Designing a minibinder against a Clostridium HAD family hydrolase

The target is a HAD family hydrolase from Clostridium, or possibly one domain of it. The site of interest spans helices and neighbouring loops, where nonpolar surface mixes with charged side chains and exposed backbone.

Target sequence: MSKYKYIIFDIDCTLLNTEGMNIRSLMRIVKEELGIEKSYEELVTYMAFPGRITLKKLGIENINEVYPRWVSYVNEDKTGAVPYEGMKEVLDKLQEKGYILAVASSKTKYQYDIDMVNNNFHTYMKINVLMEDVKNHKPHPEPLEKAISLLEAELDKCLYIGDTKADYLCAKAAGVDFALALWGNKNKEGIHADYELEKPMMLLDILI

The binder has 73 residues and three helices, and starts as: MEKLSLKEKKELIKKQLAEKFEEYKKEVREGKKTADEIREELYKIQKEYRKFGNRRAINLVVFEQTQEIEAMQ

Backbone model:
């Protein structure tokens, strides 16, 4: 067993692949707003930007009307968020070994119920810190500080797993070790993670 | 004995680090260091300060300074 006891996850592009539902929904939006069909491959590079910036870069002007509609399409996407290969096995093994698992995420409770519950990933989690649970959001440390408080956890026994610079900065601001989930995002610019993981199964290499 | 509030702890830490924070801002303005390099130095300070029982205060002071340094780039 490692020095860690508490493993805290982001959801998007860490536990669950949310790329497909976002891009499929964006394809609908682009067709509706611009009258053109853009392919998945054309749109996937936009996932590096915040959603409102993505719409602006695509030439969509009614962002305040369009962005909520894009979110609505994401929430109703038929396929939805899907687990990354190996992630269920990782969660099973960590739970079997006595690790305490938790979430710190920017998802709303509504989105959590769609994505996590549909995949049965909610059953692994002792606590969840979601959008409504905090006043300040990543990269502010509050989401992780809240999770640590709810877990009554020792800081040096916590590991945060995420895929973005905002996740990294949140972890560092909270003083929590950070593992970078490269399976969700290959861009590590400005990220100096304590661990860099190419696949979900590599988390077992540092914890087991 | 009365313990300092979070706000009071932050102000004390800011006073202790004032010269260092001004030096960081100068290094960024002059192009001698990037915001990323300064951020990593701030995290080292954060780690040192945690052993003095001011964990939340130092976390917030460092976070606020990292935001200020980032805005200069």
């Amino acid at each position: 067993m490692s020095k860690y006891k508490y493993i805290i996850f982001d959801i998007d592009c860490t536990l669950l692949n949310t790329e497909g539902m976002n891009i499929r929904s964006l394809m609908r939006i682009v067709k509706e707003e611009l009258g053109i069909e853009k392919s998945y491959e054309e749109l996937v590079t936009y996932m590096a930007f915040p959603g409102r910036i993505t719409l602006k870069k695509l030439g969509i002007e009614n962002i305040n009307e369009v962005y909520p509609r894009w979110v609505s399409y994401v929430n109703e996407d038929k396929t939805g968020a899907v687990p990354y290969e190996g992630m269920k096995e990782v969660l099973d093994k960590l739970q079997e070994k006595g690790y305490i698992l938790a979430v710190a995420s920017s998802k709303t409770k509504y989105q959590y119920d769609i994505d996590m519950v549909n995949n049965n990933f909610h059953t692994y989690m002792k606590i969840n810190v979601l959008m409504e649970d905090v006043k300040n959001h990543k990269p502010h440390p509050e989401p992780l500080e809240k999770a640590i408080s709810l877990l009554e956890a020792e800081l040096d026994k916590c590991l945060y797993i995420g895929d973005t610079k905002a996740d990294y900065l949140c972890a560092k601001a909270a003083g929590v070790d950070f593992a970078l989930a490269l399976w969700g995002n290959k861009n590590k610019e400005g990220i100096h993670a304590d661990y860099e993981l190419e696949k979900p199964m590599m988390l077992l290499d540092i914890l087991i | 004995m009365e313990k300092l509030s979070l706000k009071e702890k932050k102000e004390l830490i800011k006073k202790q680090l004032a010269e260092k924070f001004e030096e960081y801002k100068k290094e960024v303005r002059e192009g001698k260091k990037t915001a990323d390099e300064i951020r990593e130095e701030l995290y080292k300070i954060q780690k040192e300060y945690r052993k003095f029982g001011n964990r939340r205060a130092i976390n917030l002071v460092v976070f606020e300074q990292t935001q200020e340094i980032e805005a200069m780039q």

Every structure and every change in binding described here is computed, and none is measured. Replacements are always in the binder, while residues numbered above 73 belong to the target. Each mutant is made from, and compared with, the current lead, the best design so far.

The starting design has no reliable placement on the target, so R56 in helix 3 has no assignable partner. What does R56V do? The modelled interaction gets stronger, and this mutant becomes the current lead. The binder now adopts a defined position, with V56 just brushing target E145. A compact side chain may let helix 3 settle where a long arginine does not.

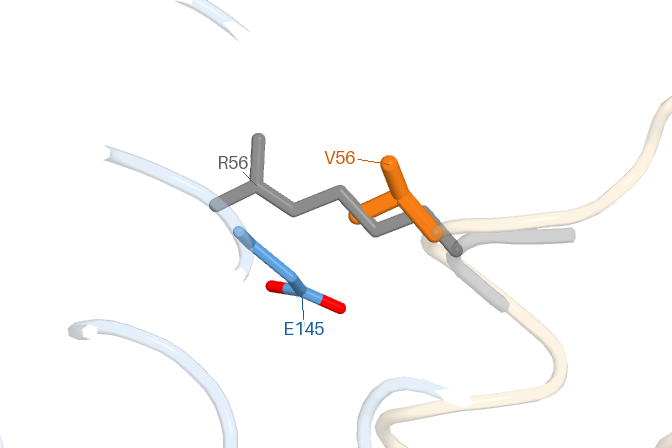
R56V beside target E145, with the old side chain in gray, the new one in orange and the target residue in blue. Here and below, any dashes link polar atoms that lie close in one sampled model; the text follows the consensus of the predictions, so the two can differ.

F21 has no consistent target contact, V56 grazes E145, N59 hydrogen bonds to E145 and rests on A173 and A174, and F63 covers P139, H140, P141 and A173. What happens with F21Y, V56F, N59E and F63Y together? Predicted affinity is far lower, and the binder loses its defined position. Placing a glutamate beside target E145 could cause repulsion, but any of the four replacements may contribute.

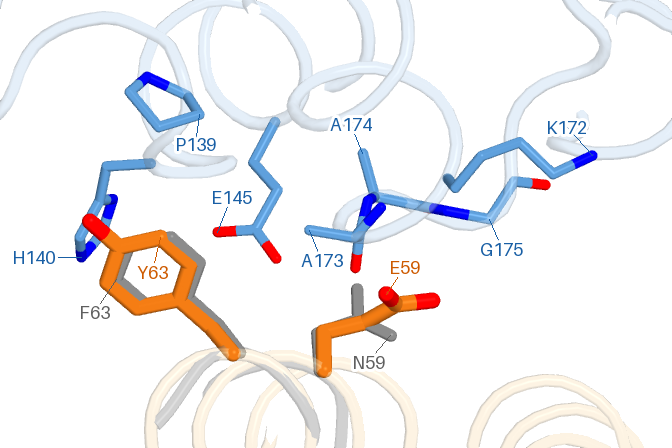
F63Y and N59E, laid onto the earlier design's pose, near target P139, H140, E145 and A173.

Suppose only N59 changes, with its hydrogen bond to target E145 and its fit against the two alanines. How does N59L fare? It underperforms badly in silico and cannot be placed reliably. Leucine is close to asparagine in size, which suggests that the polar amide or its flat shape matters here.

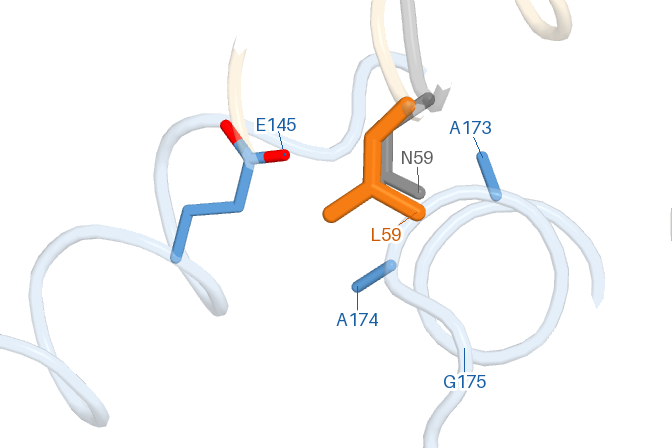
N59L with target E145, A173, A174 and G175.

On helix 2, Y43 lies against target K172, Q46 hydrogen bonds to the backbone of K172 and A173, and R50 leans on L155. On helix 3, L60 skims H140 and P141. What comes of Y43K, Q46L, R50L and L60V? The modelled interaction gets much weaker, with no dependable arrangement of the complex. Leucine cannot make the side-chain hydrogen bonds of Q46, and K43 would put a positive charge near K172, though neither explanation is tested alone.

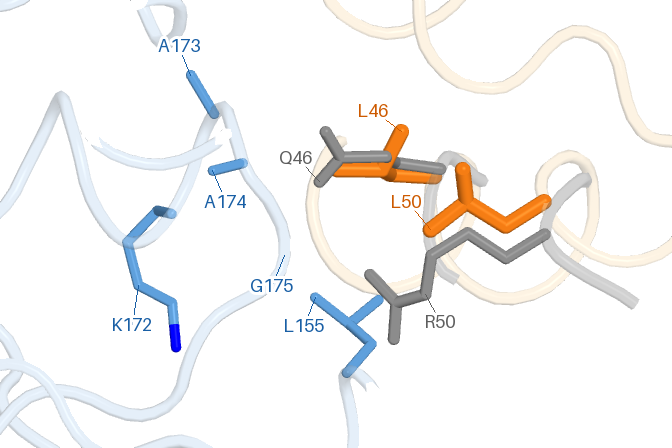
R50L and Q46L, laid onto the earlier design's pose, near target L155, K172 and A173.

L6 and T66 make no lasting contact, the loop residue R55 rests on target L155, and Q67 only just reaches P139. Where do L6K, R55M, T66V and Q67M take us? Predicted affinity is higher, and all four are carried forward. M67 now sits against P139 and V66 grazes L169, while K6 and M55 have no steady partner.

Elsewhere, R39 gains a hydrogen bond to the target's G190 backbone, V56 settles on E145 and L60 on H140. In exchange, R39 leaves L169, N59 leaves A174, and Q46 loses its bond to K172. Methionine plausibly suits the nonpolar ring of P139, but the gain belongs to the whole set.

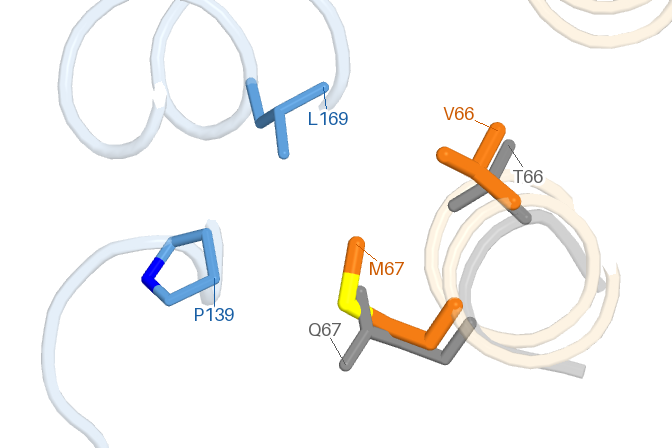
Q67M and T66V with target P139 and L169.

In the current lead, N59 rests on target A173. What about N59Q, which keeps the amide and adds one carbon? The mutant underperforms by a wide margin in silico, and its position becomes uncertain. Taken with the leucine result, this suggests that the spot needs both the polarity and the short reach of asparagine.

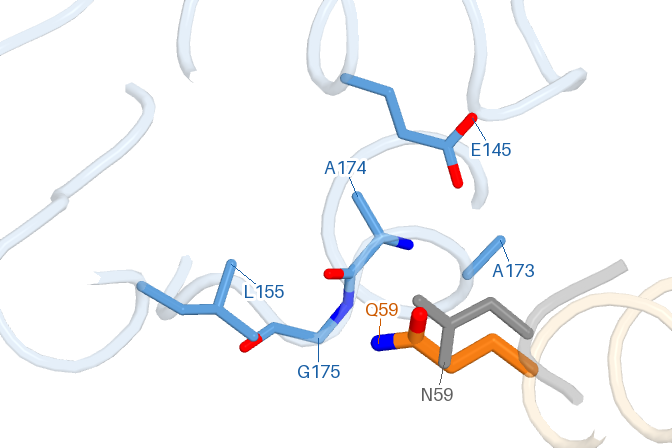
N59Q among target E145, L155, A173, A174 and G175.

D36 in helix 2 lies against target H192 and hydrogen bonds to it. What follows from reversing its charge with D36R? A large drop in predicted affinity follows, and no trustworthy placement remains. Arginine may be too long for this spot, or its charge may sit poorly one turn from the binder's own R39.

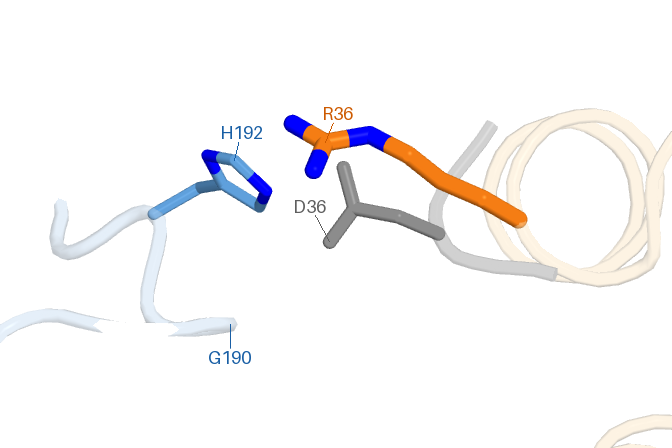
D36R beside target G190 and H192.

R39 bonds to the target's G190 backbone while sitting near the like charge of K165. Q46 bonds to the A173 backbone, and R50 lies across L155 and G175. How do R39K, Q46S and R50K, which preserve every charge, affect things? The modelled interaction gets far weaker, leaving no clear binding position. Serine is shorter than glutamine and lysine lacks arginine's broad hydrogen-bonding tip, so reach and shape probably matter somewhere in this group.

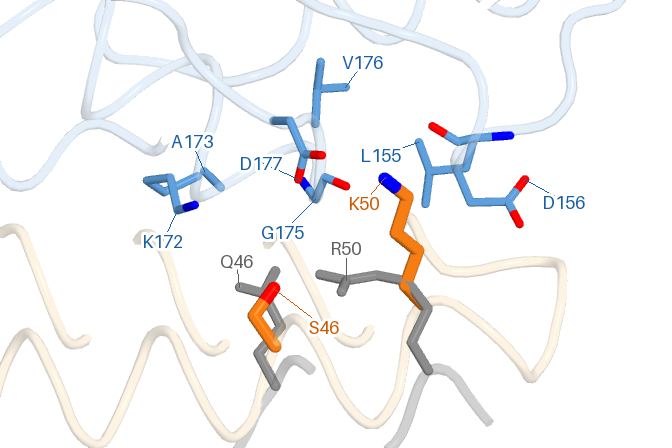
R50K and Q46S, laid onto the earlier design's pose, near target L155, K172, A173 and G175.

F63 in helix 3 spans target P139, H140, P141 and A173. What is the effect of F63L, a smaller residue that is still hydrophobic? Predicted affinity is much lower, and the binder no longer docks convincingly. Leucine likely cannot cover the proline and histidine rings as a flat aromatic face does.

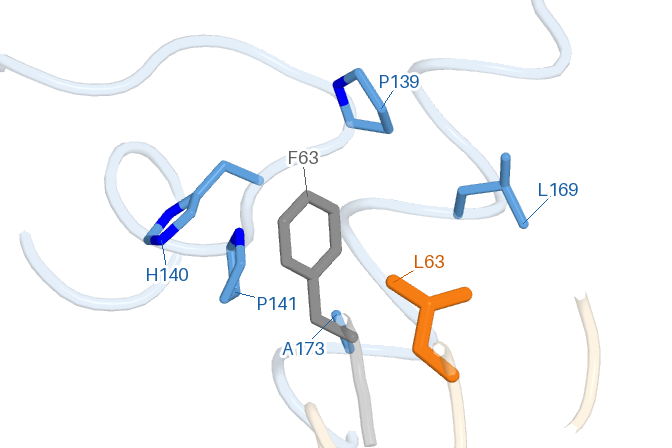
F63L with target P139, H140, P141, L169 and A173.

And if F63Q offers that same target patch a polar side chain? This mutant also falls far below the current lead in silico, again without a settled position. Any hydrogen bonding that glutamine might offer seems a poor substitute for the ring's packing.

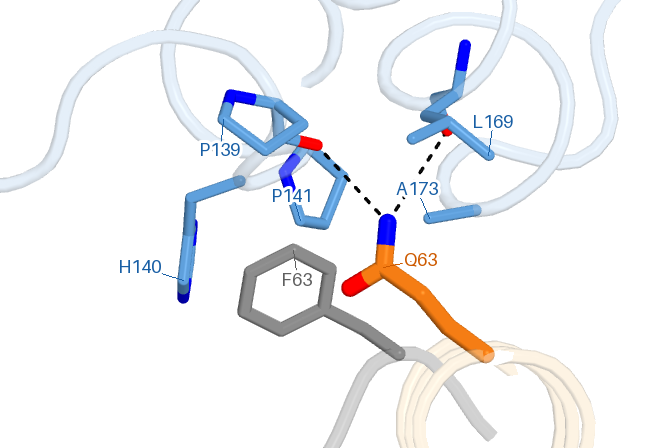
F63Q with target P139, H140, P141, L169 and A173.

Back on helix 2, R39 still bonds to target G190 close to K165, and Y43 lies against Y168 and K172. What do R39E and Y43F bring? The pair outperforms the current lead in silico and takes its place. E39 lightly touches K165 and L169, and F43 rests on L169 and K172. Binder E40 gives up a hydrogen bond to Y168 and takes over from D36 in bonding to H192. Relief of repulsion near K165 could help, as could nonpolar contact with L169, but the two cannot be separated.

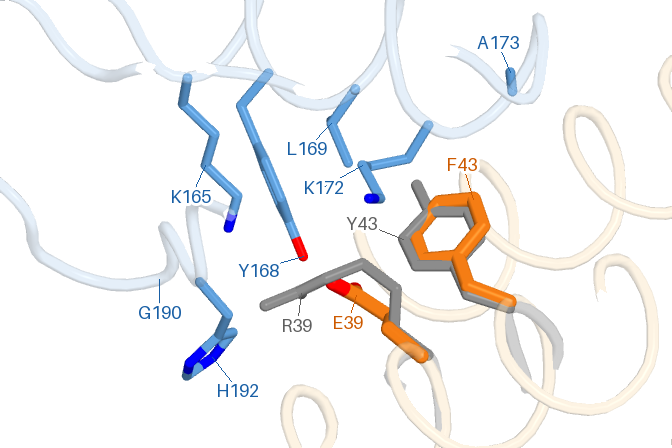
Y43F and R39E near target K165, Y168, L169, K172 and G190.

E40 now both touches target H192 and hydrogen bonds to it. How does E40H compare? The modelled interaction gets weaker. H40 stays against H192 without the hydrogen bond, which returns to D36. A carboxylate at position 40 appears to be the better partner for the polar groups nearby.

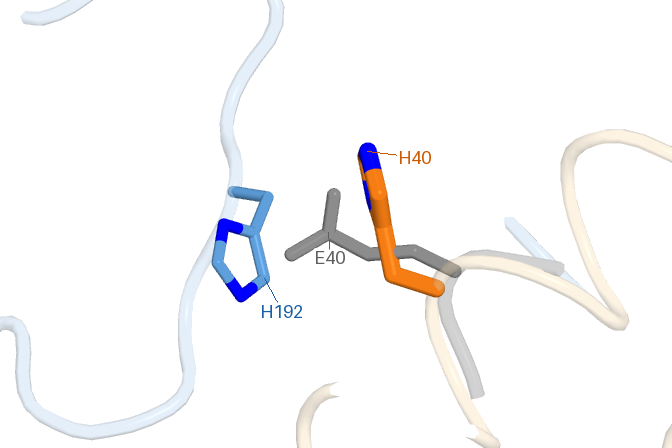
E40H beside target H192.

E39 skims target K165 and L169, F43 sits on L169 and K172, and V56 grazes E145. What if E39R and F43Y restore the earlier residues while V56P introduces a proline? Predicted affinity is higher, making this the current lead. R39 and Y43 recover their former contacts, D36 bonds to H192, and E40 switches its bond back to Y168.

This mutant differs only by V56P from the lead that preceded R39E and Y43F, so proline is an improvement in that setting. Contacts do not explain why, since P56 hardly touches E145. Its rigid ring may help shape the beginning of helix 3.

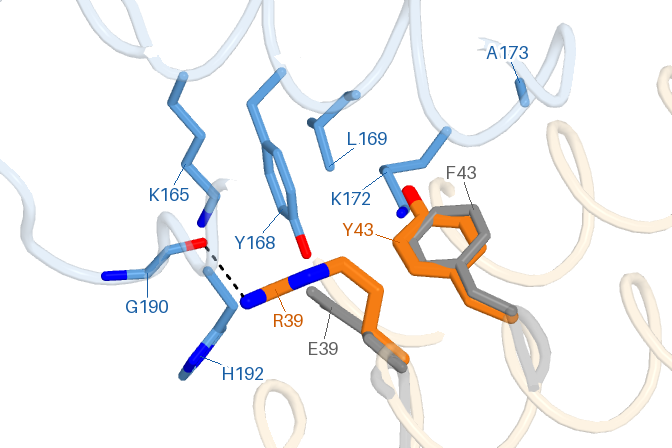
F43Y and E39R near target K165, Y168, L169, K172 and G190.

With D36 bonded to target H192 again and Y43 back on Y168 and K172, what do D36S and Y43F do? Predicted affinity is about the same, and the current lead stays. S36 makes only faint contact with H192, and F43 trades Y168 for L169 while keeping K172. Either the aspartate's bond and the tyrosine's hydroxyl are both dispensable, or the replacements offset each other.

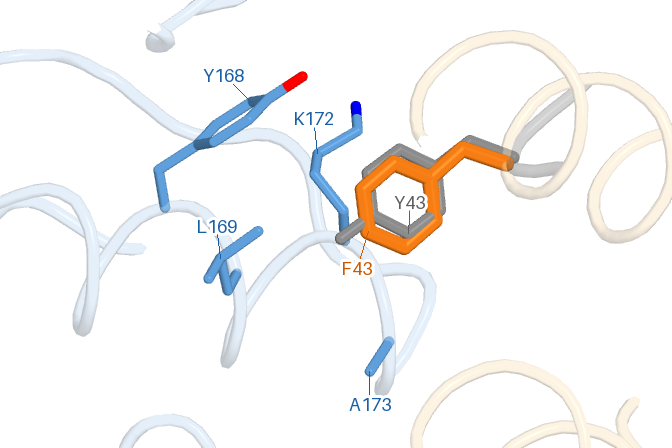
Y43F with target Y168, L169, K172 and A173.

P56 has only a glancing contact with target E145. What does the larger side chain of P56L do? It underperforms in silico, although L56 lies more fully against E145. Extra nonpolar contact with a charged residue probably offers little, and proline's backbone constraint is gone.

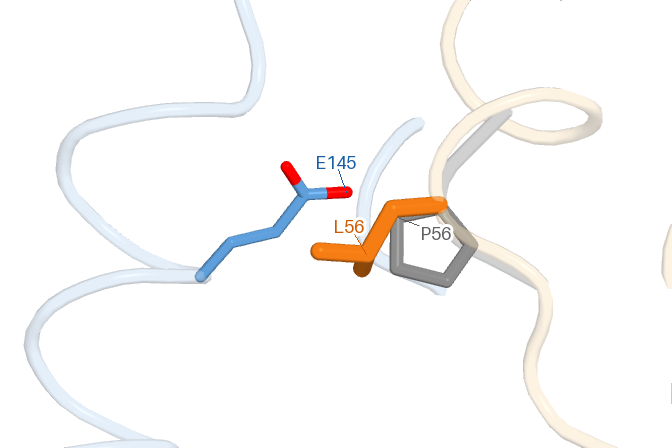
P56L beside target E145.

What about an aromatic ring at that same light contact, with P56F? The modelled interaction gets much weaker. F56 presses against target E145, and R50 gains a hydrogen bond to the G175 backbone, so the added contacts do not account for the loss. Bulk near E145 may shield its charge from water, consistent with proline and valine faring best here.

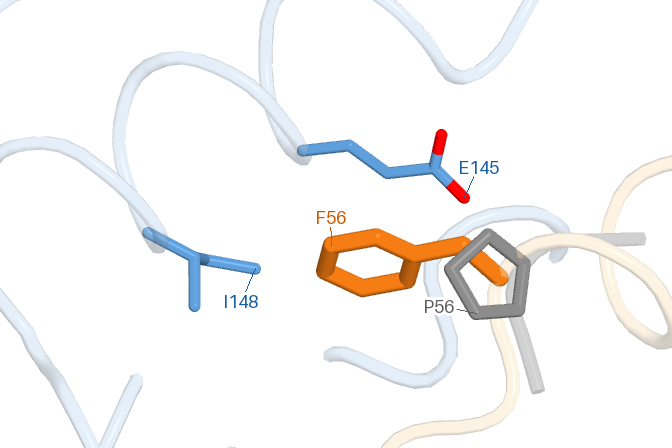
P56F with target E145 and I148.

The best design overall is therefore the mutant made by E39R, F43Y and V56P. Its net differences from the start are L6K, R55M, R56P, T66V and Q67M. It has a confidently modelled interface and far higher predicted affinity than the starting design.

Final sequence: MEKLSKKEKKELIKKQLAEKFEEYKKEVREGKKTADEIREELYKIQKEYRKFGNMPAINLVVFEQVMEIEAMQ

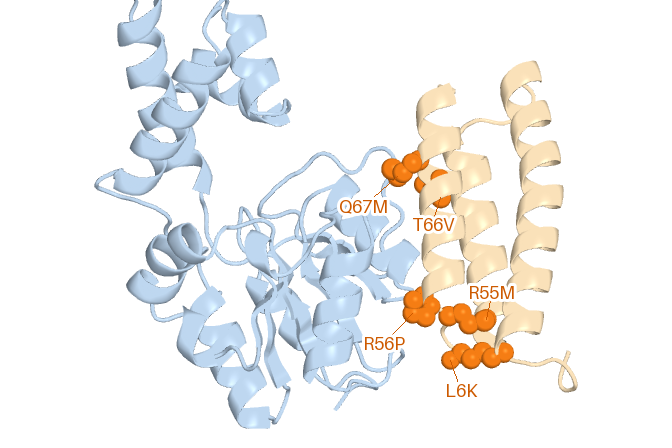
The whole final complex, with the target in pale blue, the binder in pale orange and side chains that differ from the start as orange spheres.

What, then, does this target want from a binder? On helix 3, the predictions favor phenylalanine at position 63 over target P139, H140, P141 and A173, and asparagine at 59 between E145 and A173. Leucine and glutamine are very costly at both. They also favor a compact residue at 56, preferably proline, over leucine or phenylalanine. L60 on H140, M67 on P139, a salt bridge from E70 to K165 and the loop residue N54 on L155 add further contacts, though none is tested alone.

On helix 2, the predictions favor glutamate over histidine at 40, near target Y168 and H192, and accept either tyrosine or phenylalanine at 43 against K172. They support keeping Q46 on the A173 backbone and R50 on L155, although that evidence comes from combined replacements. Position 39 appears to tolerate either arginine or glutamate. Position 36 accepts aspartate, or serine alongside Y43F, but arginine there is best avoided. Across the site, the predictions reward side chains of fitting length and shape, and extra contact alone is no guarantee of a gain.